Scientist: The target is ribonuclease H from Physalacriaceae, with this sequence: MTLPMPLPVNDRRIVDRNFILDPNFGPRRAHELTAQCSLCRRYFAACIWAGSYYGQITGPTCHNYKLVFTDGACSNNGYANAISGMGIVMGPVGSEYRWSLPVDDFVDPGGPRTNQRAELLAAIQGLSLIHKEEMVQFGKHPDYSTHTHRAAFHPYPLDSKFIIVTDSQYVAEGMTAWLPRWKNNSWLNSRGERPSNLDLFLRLDLLVTTLECTGIQVGFWKIGREDNHEADSLAKAATRAS

The starting minibinder is: MSLRQEKILAILELTEYLISEYVKATAGLDDDKIDEEYKKFIKKLRKSVKELKEKYERREREERRRTGRPPPR

Structure prediction before any mutation:
Amino acid sequence: MTLPMPLPVNDRRIVDRNFILDPNFGPRRAHELTAQCSLCRRYFAACIWAGSYYGQITGPTCHNYKLVFTDGACSNNGYANAISGMGIVMGPVGSEYRWSLPVDDFVDPGGPRTNQRAELLAAIQGLSLIHKEEMVQFGKHPDYSTHTHRAAFHPYPLDSKFIIVTDSQYVAEGMTAWLPRWKNNSWLNSRGERPSNLDLFLRLDLLVTTLECTGIQVGFWKIGREDNHEADSLAKAATRAS
Amino acid sequence: MSLRQEKILAILELTEYLISEYVKATAGLDDDKIDEEYKKFIKKLRKSVKELKEKYERREREERRRTGRPPPR
């Protein structure tokens, strides 16, 4: 039996802020490409080191690509009584890595409550939370060995890779395709008008750019709505909690 | 806490500060002025990160002199 020649693995799985799925895994749902570490109770992208020969996920959990699932929700969207919430997930039910947060004037001062704004705010908050968690862990465990959790090298923070996972085409395409165009065309959308929610797109971009300047890569992973149910449930709960 | 840890935490604190100041500066601002505020903050970010990195590089050199460890040849 002849093993297939392993494809060259591009160690840059984030290109222009797009998270690039390894084609060796074949067509798979997002939950099949999500690994959970039983020790730290967090979600990571499936490790290509363990399964690259046959597109199968085998071996210990790799901590190279740290995931944060984000979603926004807005009840009564488009009405004066709209209520928005954010759901943010970095780990399974029972872990400390799950947030159900309302959108208020502290989070979005002067902003209308809409689905699109809630989705952007969830991405902003999710990115902030994953960064703070990694800094807390680094501060507590500066000699933290990646060998106890995985087979892969895990030097934080200079090699950290943060993946914002969203079912929002608006957030993912906005940050990876539209925003770069706007920066080069004097901030005009396809209708020749200034983009809606530009304040939040640029807030998220400022945060991403800051992390990139420190050596942390940030990528966006658009997933199917059915694969984002944990973040969706937390976002909806936040619209009902007050 | 090591100088490396100090540098990383200082950059985190700078990040949180700049984001907070950006949100304050853009709250209630007309949409046509948002990109101008963003450009000010991105310039401030790049300058501040550069200055912090230079500060900690100097402190790292000073720390190596106190330990007396020569670099490998």

All structures and binding outcomes here come from computation rather than measurement.

The first variant is D32W/I34K. In the binder's second helix, Asp32 rests against target Arg194 and Ile34 against target Asp199. Would this be a step backward?

Colleague: Yes, predicted binding worsens greatly. No reliable bound arrangement emerges, so contacts cannot explain the loss. The starting sequence remains the working design.

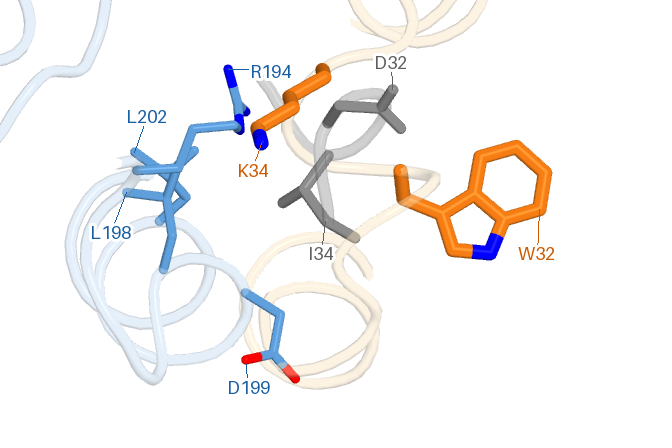
D32W/I34K overlaid on the earlier pose near target Arg194 and Asp199, with old side chains gray, new ones orange and target residues blue. Each close-up shows one of several predicted models, with close polar atoms joined by dashes; the description keeps to bonds found in a majority of the models.

Scientist: Next is Q5G/L12M/I34M/K39H. Binder Gln5 touches target Phe138 and Pro142, Leu12 meets His131 and Met135, Ile34 meets Asp199, and Lys39 meets Trp187. Is predicted binding stronger or weaker?

Colleague: Neither; about equal, so the swaps are dropped. Met12 adds target Glu134 and Pro157, and Met34 keeps its partner, but Gly5 and His39 hardly reach the target. Gains and losses may cancel.

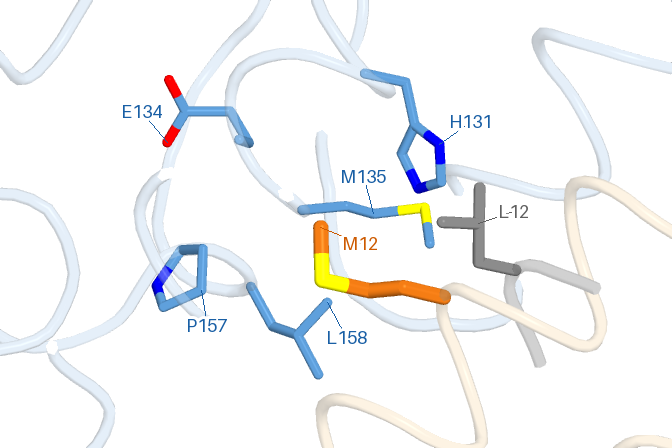
L12M beside target His131, Glu134, Met135 and Pro157.

Scientist: Q5E/D35I changes Gln5 again, plus Asp35, which hydrogen-bonds to target Trp187 and forms a salt bridge with Arg194. With only those differences, would binding remain the same?

Colleague: No, it is predicted to increase greatly, and this becomes the working design. Glu5 keeps target Phe138, while Ile35 lies against Trp187 and Leu198. That hydrophobic patch probably suits isoleucine better than a carboxylate, which is costly to strip of water, though neither swap is isolated.

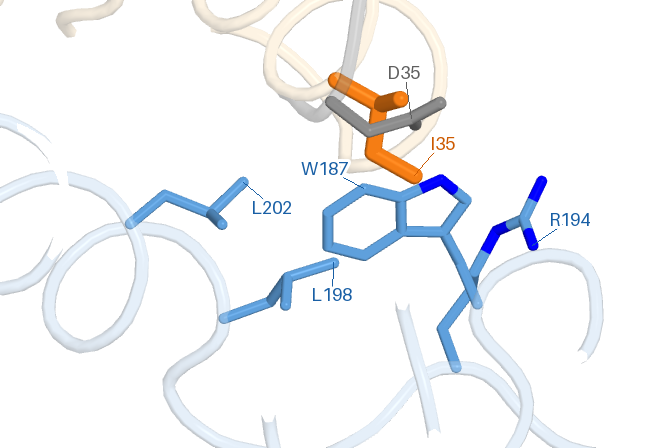
D35I among target Trp187, Arg194 and Leu198.

Scientist: E5D/Y22E alters Glu5, on target Phe138, and Tyr22, which hydrogen-bonds to the target's Asp199 backbone and touches Leu202, Arg203 and Leu206. Can it be regarded as beneficial?

Colleague: No, it is predicted to be detrimental and is set aside. Asp5 still meets target Phe138, but Glu22 retains only Leu206. A charge probably substitutes poorly for a ring beside those leucines.

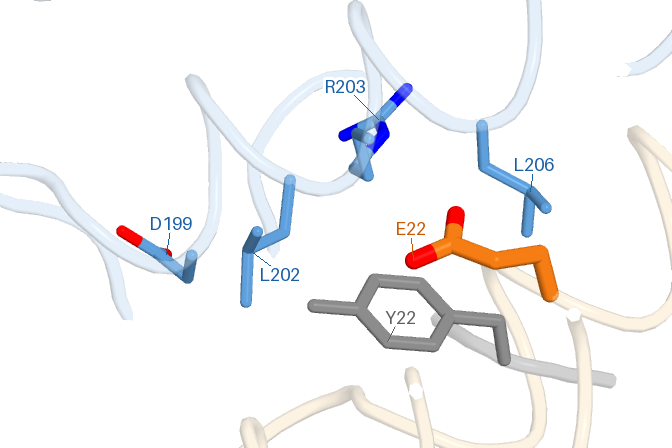
Y22E near target Asp199, Leu202, Arg203 and Leu206.

Scientist: Y22F/Y38L replaces that same tyrosine and Tyr38, which hydrogen-bonds to target Lys183 and Asp205 and touches Trp187 and Leu202. Does it compromise recognition?

Colleague: Yes, modelled recognition suffers, so both tyrosines stay. Phe22 preserves the ring contacts and Leu38 touches target Leu202 and Leu206, but neither side chain can hydrogen-bond. The missing hydroxyls may matter, as may the lost ring at 38.

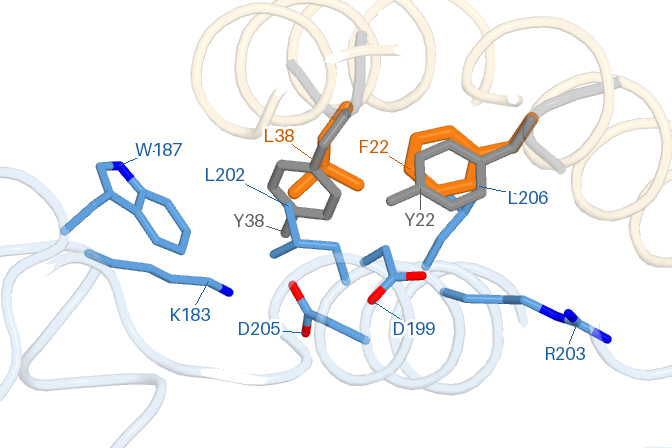
Y22F/Y38L with target Lys183, Trp187, Asp199 and Asp205.

Scientist: R4V/I35K changes Arg4, on target Phe138, and Ile35, on target Trp187 and Leu198. Would that set the binder back?

Colleague: Yes, computed binding falls sharply, and the variant is dropped. Val4 shifts to target Tyr156. Lys35 keeps isoleucine's partners but brings positive charge close to target Arg194, making repulsion a likely contributor.

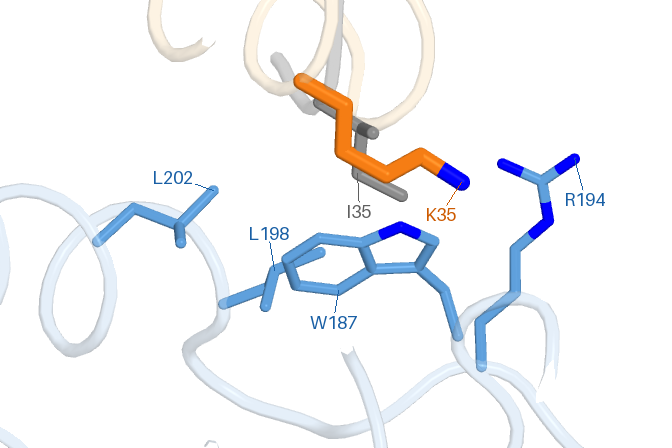
I35K beside target Trp187, Arg194 and Leu198.

Scientist: K39N replaces a lysine that now only grazes target Trp187. Which word fits the expected binding, stronger or weaker?

Colleague: Neither; it is about equal, and Lys39 stays. Asn39 has no lasting target contact, which suggests this position contributes little.

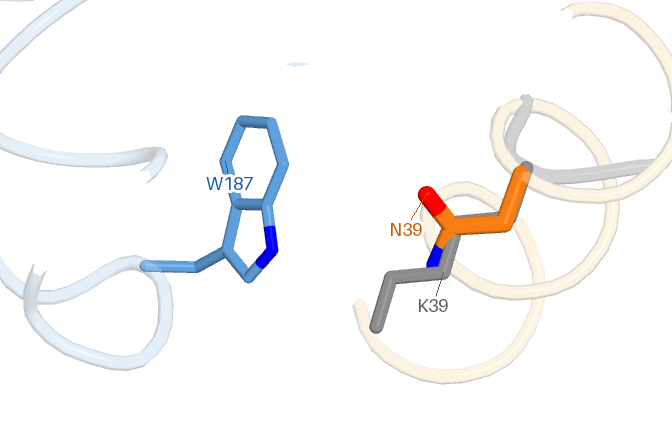
K39N near target Trp187.

Scientist: Ile19, in the first helix, sits against target Leu206 and Leu207. If I19M were the only difference, would binding remain the same?

Colleague: No, predicted binding increases, and Met19 joins the working design. It keeps both leucines and adds target Arg203. Its longer, flexible chain probably follows this surface better than branched isoleucine does.

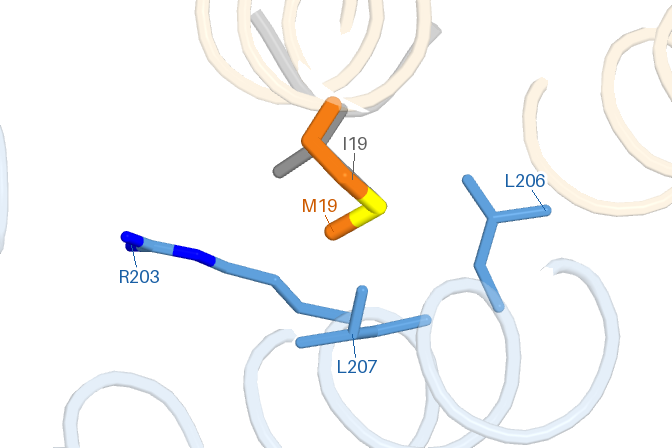
I19M against target Arg203, Leu206 and Leu207.

Scientist: E16R reverses the charge of Glu16, which brushes target Lys132. Is that beneficial for engaging the target?

Colleague: No, it is computed to be detrimental, so Glu16 stays. Arg16 only skims target His131, and binder Arg4 and Ile8 lose contacts around target Tyr156. A positive charge near Lys132 may be unfavorable even without close contact.

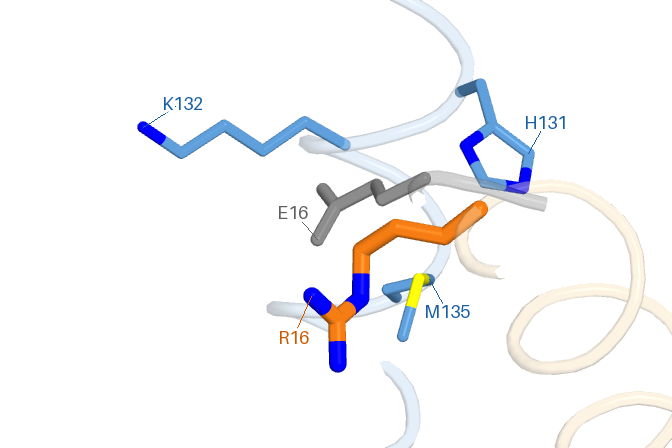
E16R near target His131 and Lys132.

Scientist: Now R4M/E5Q/I8G/L45A. Binder Arg4 touches target Tyr156; Glu5 touches Phe138; Ile8 touches Met135, Phe138, Tyr156 and Pro157; and Leu45 touches Thr209, Thr210 and Cys213. Is recognition compromised?

Colleague: No, predicted recognition improves, and all four enter the working design. Met4 meets target Phe138 and Leu158, while Gln5 hydrogen-bonds to the backbone of Phe138 and Gly139. Gly8 makes little contact, and Ala45 keeps only Thr210. The gains near the binder's tip may outweigh the lost packing, but no single swap can be credited.

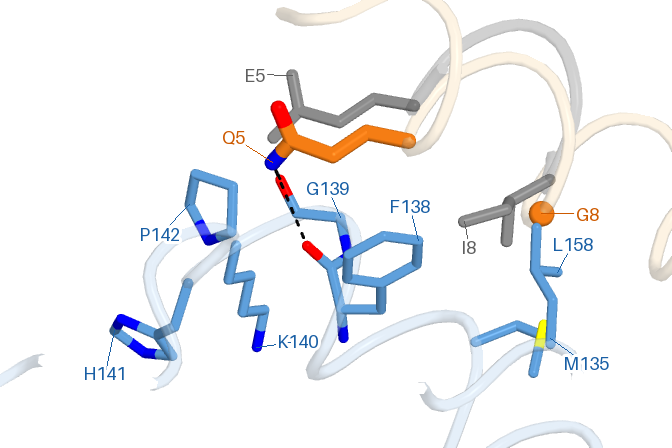
E5Q/I8G by target Met135, Phe138, Gly139 and Pro142.

Scientist: L9F/I11V changes Leu9, loosely near target Met135, Val136 and Gly139, and Ile11, on target Thr214. Would it be a step backward?

Colleague: No, the prediction is more like standing still, and neither is kept. Phe9 remains peripheral, while Val11 holds target Thr214 and adds Leu158. The larger ring apparently finds nothing to fill.

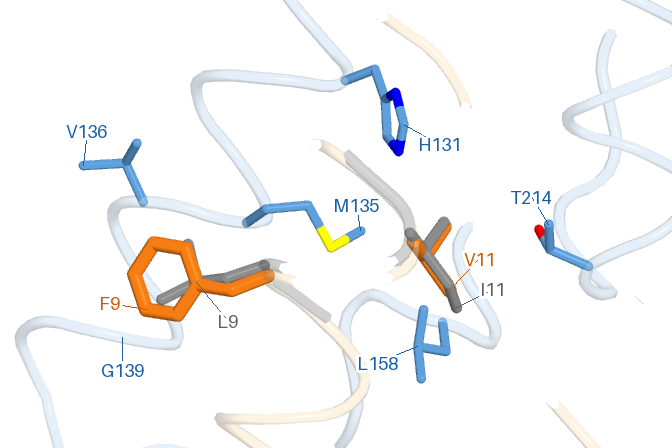
L9F/I11V with target Met135, Val136, Leu158 and Thr214.

Scientist: Consider T15I/M19V/D32R/R46W. Binder Thr15 touches target His131 and Thr210, Met19 spans Arg203, Leu206 and Leu207, Asp32 now pairs with Arg194, and Arg46 touches Cys213. Stronger or weaker?

Colleague: Neither; modelled binding is about equal, so none carries forward. Ile15 meets target Thr210 and Leu211, Val19 keeps only Leu207, Arg32 loses the salt bridge, and Trp46 stays on Cys213. Binder Tyr22 regains its hydrogen bond to target Asp199, perhaps offsetting some losses.

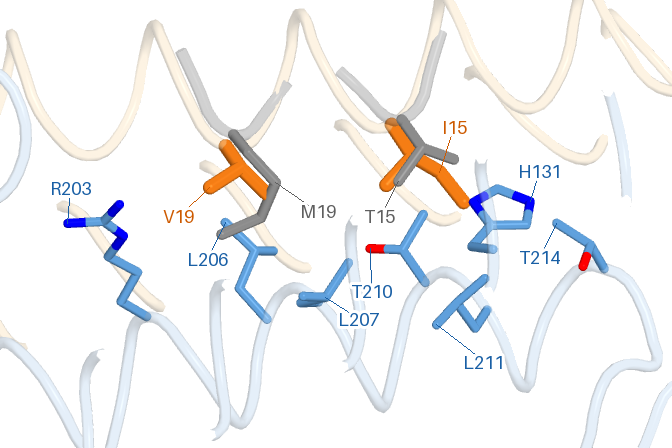
T15I/M19V among target His131, Leu207, Thr210 and Leu211.

Scientist: E16I/D32S/I35R/A45T replaces Glu16 near target Lys132, Asp32 paired with Arg194, Ile35 on Trp187 and Leu198, and Ala45 on Thr210. All else being equal, would binding hold steady?

Colleague: No, it is expected to decrease greatly, and the variant is dropped. The bound arrangement is too uncertain to give contacts. As with Lys35, repulsion between Arg35 and target Arg194 is plausible, though the other swaps may contribute.

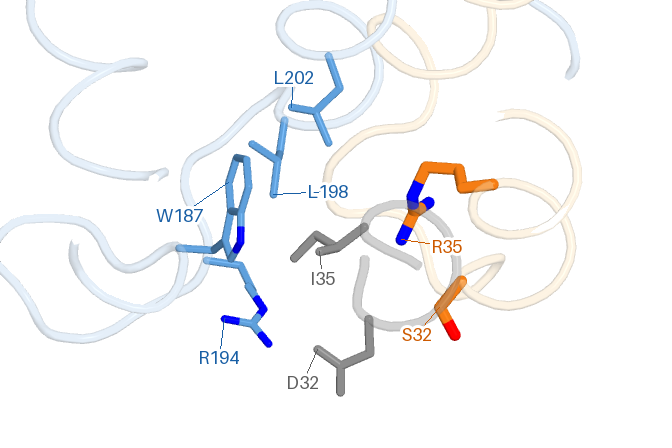
D32S/I35R overlaid on the earlier pose near target Trp187, Arg194 and Leu198.

Scientist: L12A shortens a leucine lying against target His131, Lys132 and Met135. Can that be called beneficial?

Colleague: No, it is inconsequential in the predictions, and Leu12 stays. Ala12 retains only target Met135, but binder Glu16 gains a salt bridge with Lys132, which may compensate.

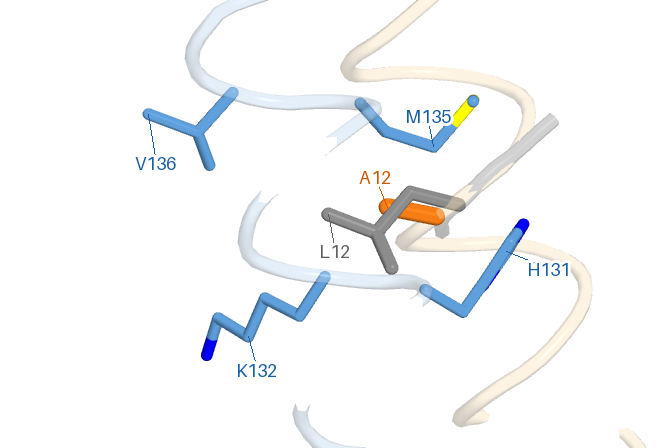
L12A beside target His131, Lys132 and Met135.

Scientist: M4E/Q5S/E16H/D32E changes Met4 on target Phe138 and Leu158, Gln5 bonded to the target backbone, Glu16 near Lys132, and Asp32 paired with Arg194. Does recognition suffer?

Colleague: No, computed recognition is essentially unaffected, and the working design stands. Glu4 and Ser5 both touch target Phe138, His16 makes no persistent contact, and Glu32 preserves the salt bridge. The Gln5 hydrogen bonds vanish, so they seem dispensable here.

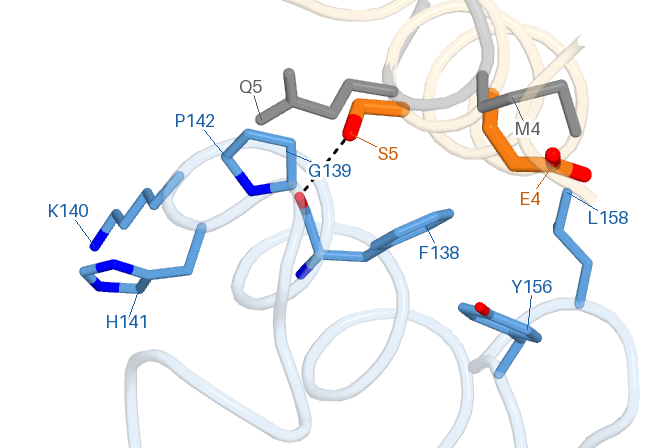
M4E/Q5S near target Phe138, Gly139 and Leu158.

Scientist: L9I alters the leucine at the fringe of target Met135, Val136 and Gly139. Would the binder lose ground?

Colleague: No, predicted binding stands about still, and Leu9 remains. Ile9 merely brushes target Met135 and Val136, probably too lightly for its shape to matter.

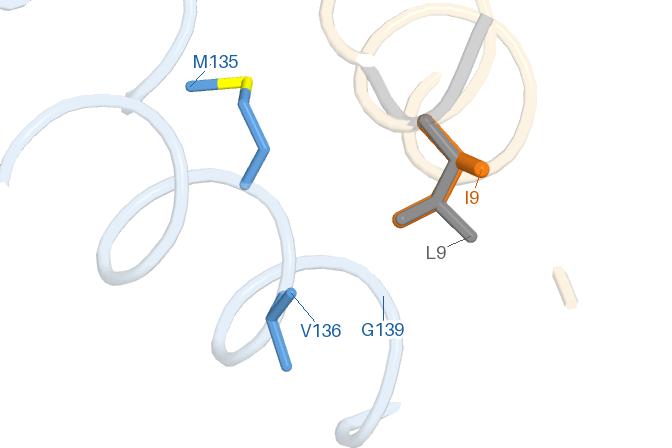
L9I near target Met135, Val136 and Gly139.

Scientist: Q5N/F41W shortens Gln5, bonded to target Phe138 and Gly139, and enlarges Phe41, on target Leu206. Is binding predicted to be stronger or weaker?

Colleague: Neither; about equal, so the pair is not adopted. Asn5 touches target Phe138 without the hydrogen bonds, and Trp41 still meets Leu206. Either aromatic ring seems able to cover that leucine.

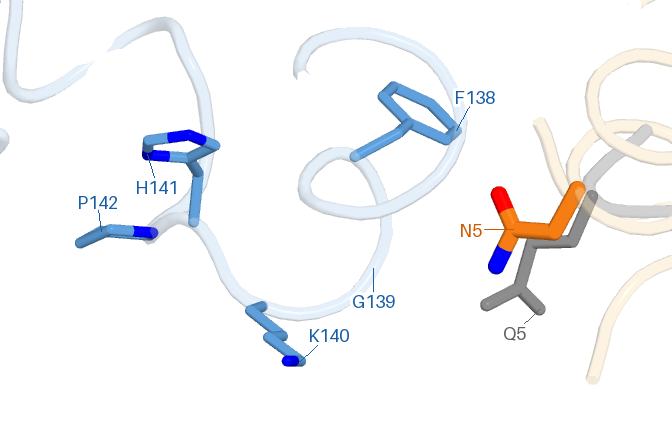
Q5N beside target Phe138, Gly139 and Pro142.

Scientist: Q5E/L9K/M19L/K39R changes the same Gln5, Leu9 near target Met135, Met19 on Arg203, Leu206 and Leu207, and Lys39 near Trp187. With just those differences, would binding remain the same?

Colleague: Yes, it is expected to remain about the same, and none is kept. Glu5 and Arg39 only graze the target, Lys9 has no stable partner, and Leu19 holds target Arg203 and Leu207. Leucine may preserve enough of methionine's packing.

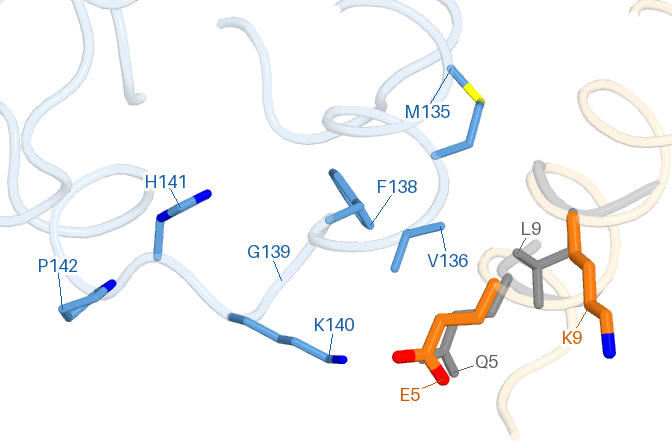
Q5E/L9K near target Met135, Val136 and Phe138.

Scientist: Which design ranks best overall?

Colleague: The one carrying R4M/I8G/I19M/D35I/L45A, with position 5 back at its starting glutamine. It is predicted to bind far better than the start, through a confidently modelled interface. Its sequence is: MSLMQEKGLAILELTEYLMSEYVKATAGLDDDKIIEEYKKFIKKARKSVKELKEKYERREREERRRTGRPPPR

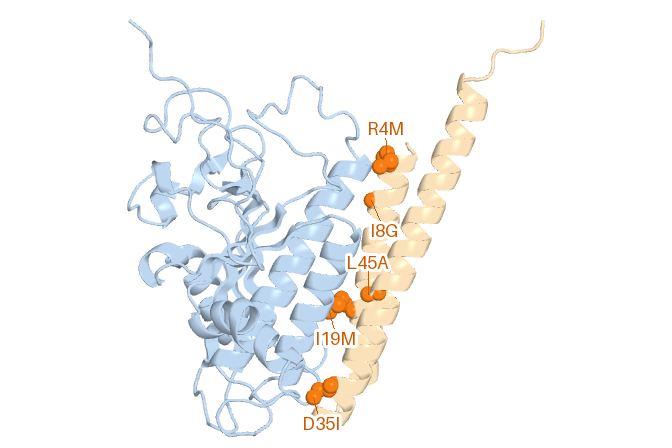
The final complex, with the target pale blue, the binder pale orange and side chains that differ from the start as orange spheres.

Scientist: So what does this target want from a binder?

Colleague: The predictions favor two helices covering the target's helical face from Leu198 to Thr214 with largely nonpolar side chains. At binder position 35 they favor a hydrophobic residue such as isoleucine, against target Trp187 and Leu198. At 19 they favor methionine, the only gain traced to a single swap, although leucine and valine are tolerated alongside other changes. Tyrosines suit 22 and 38, offering rings for packing and hydroxyls for hydrogen bonds, notably from Tyr38 to target Asp205.

Binder Met4 and Gln5 cover target Phe138 but accept substitutes, as do positions 9, 12 and 39. The predictions disfavor positive charge at 16, near target Lys132, and probably at 35, near target Arg194. They also caution against replacing the tyrosines or introducing D32W/I34K, though those warnings, like the one at 35, rest on combined swaps.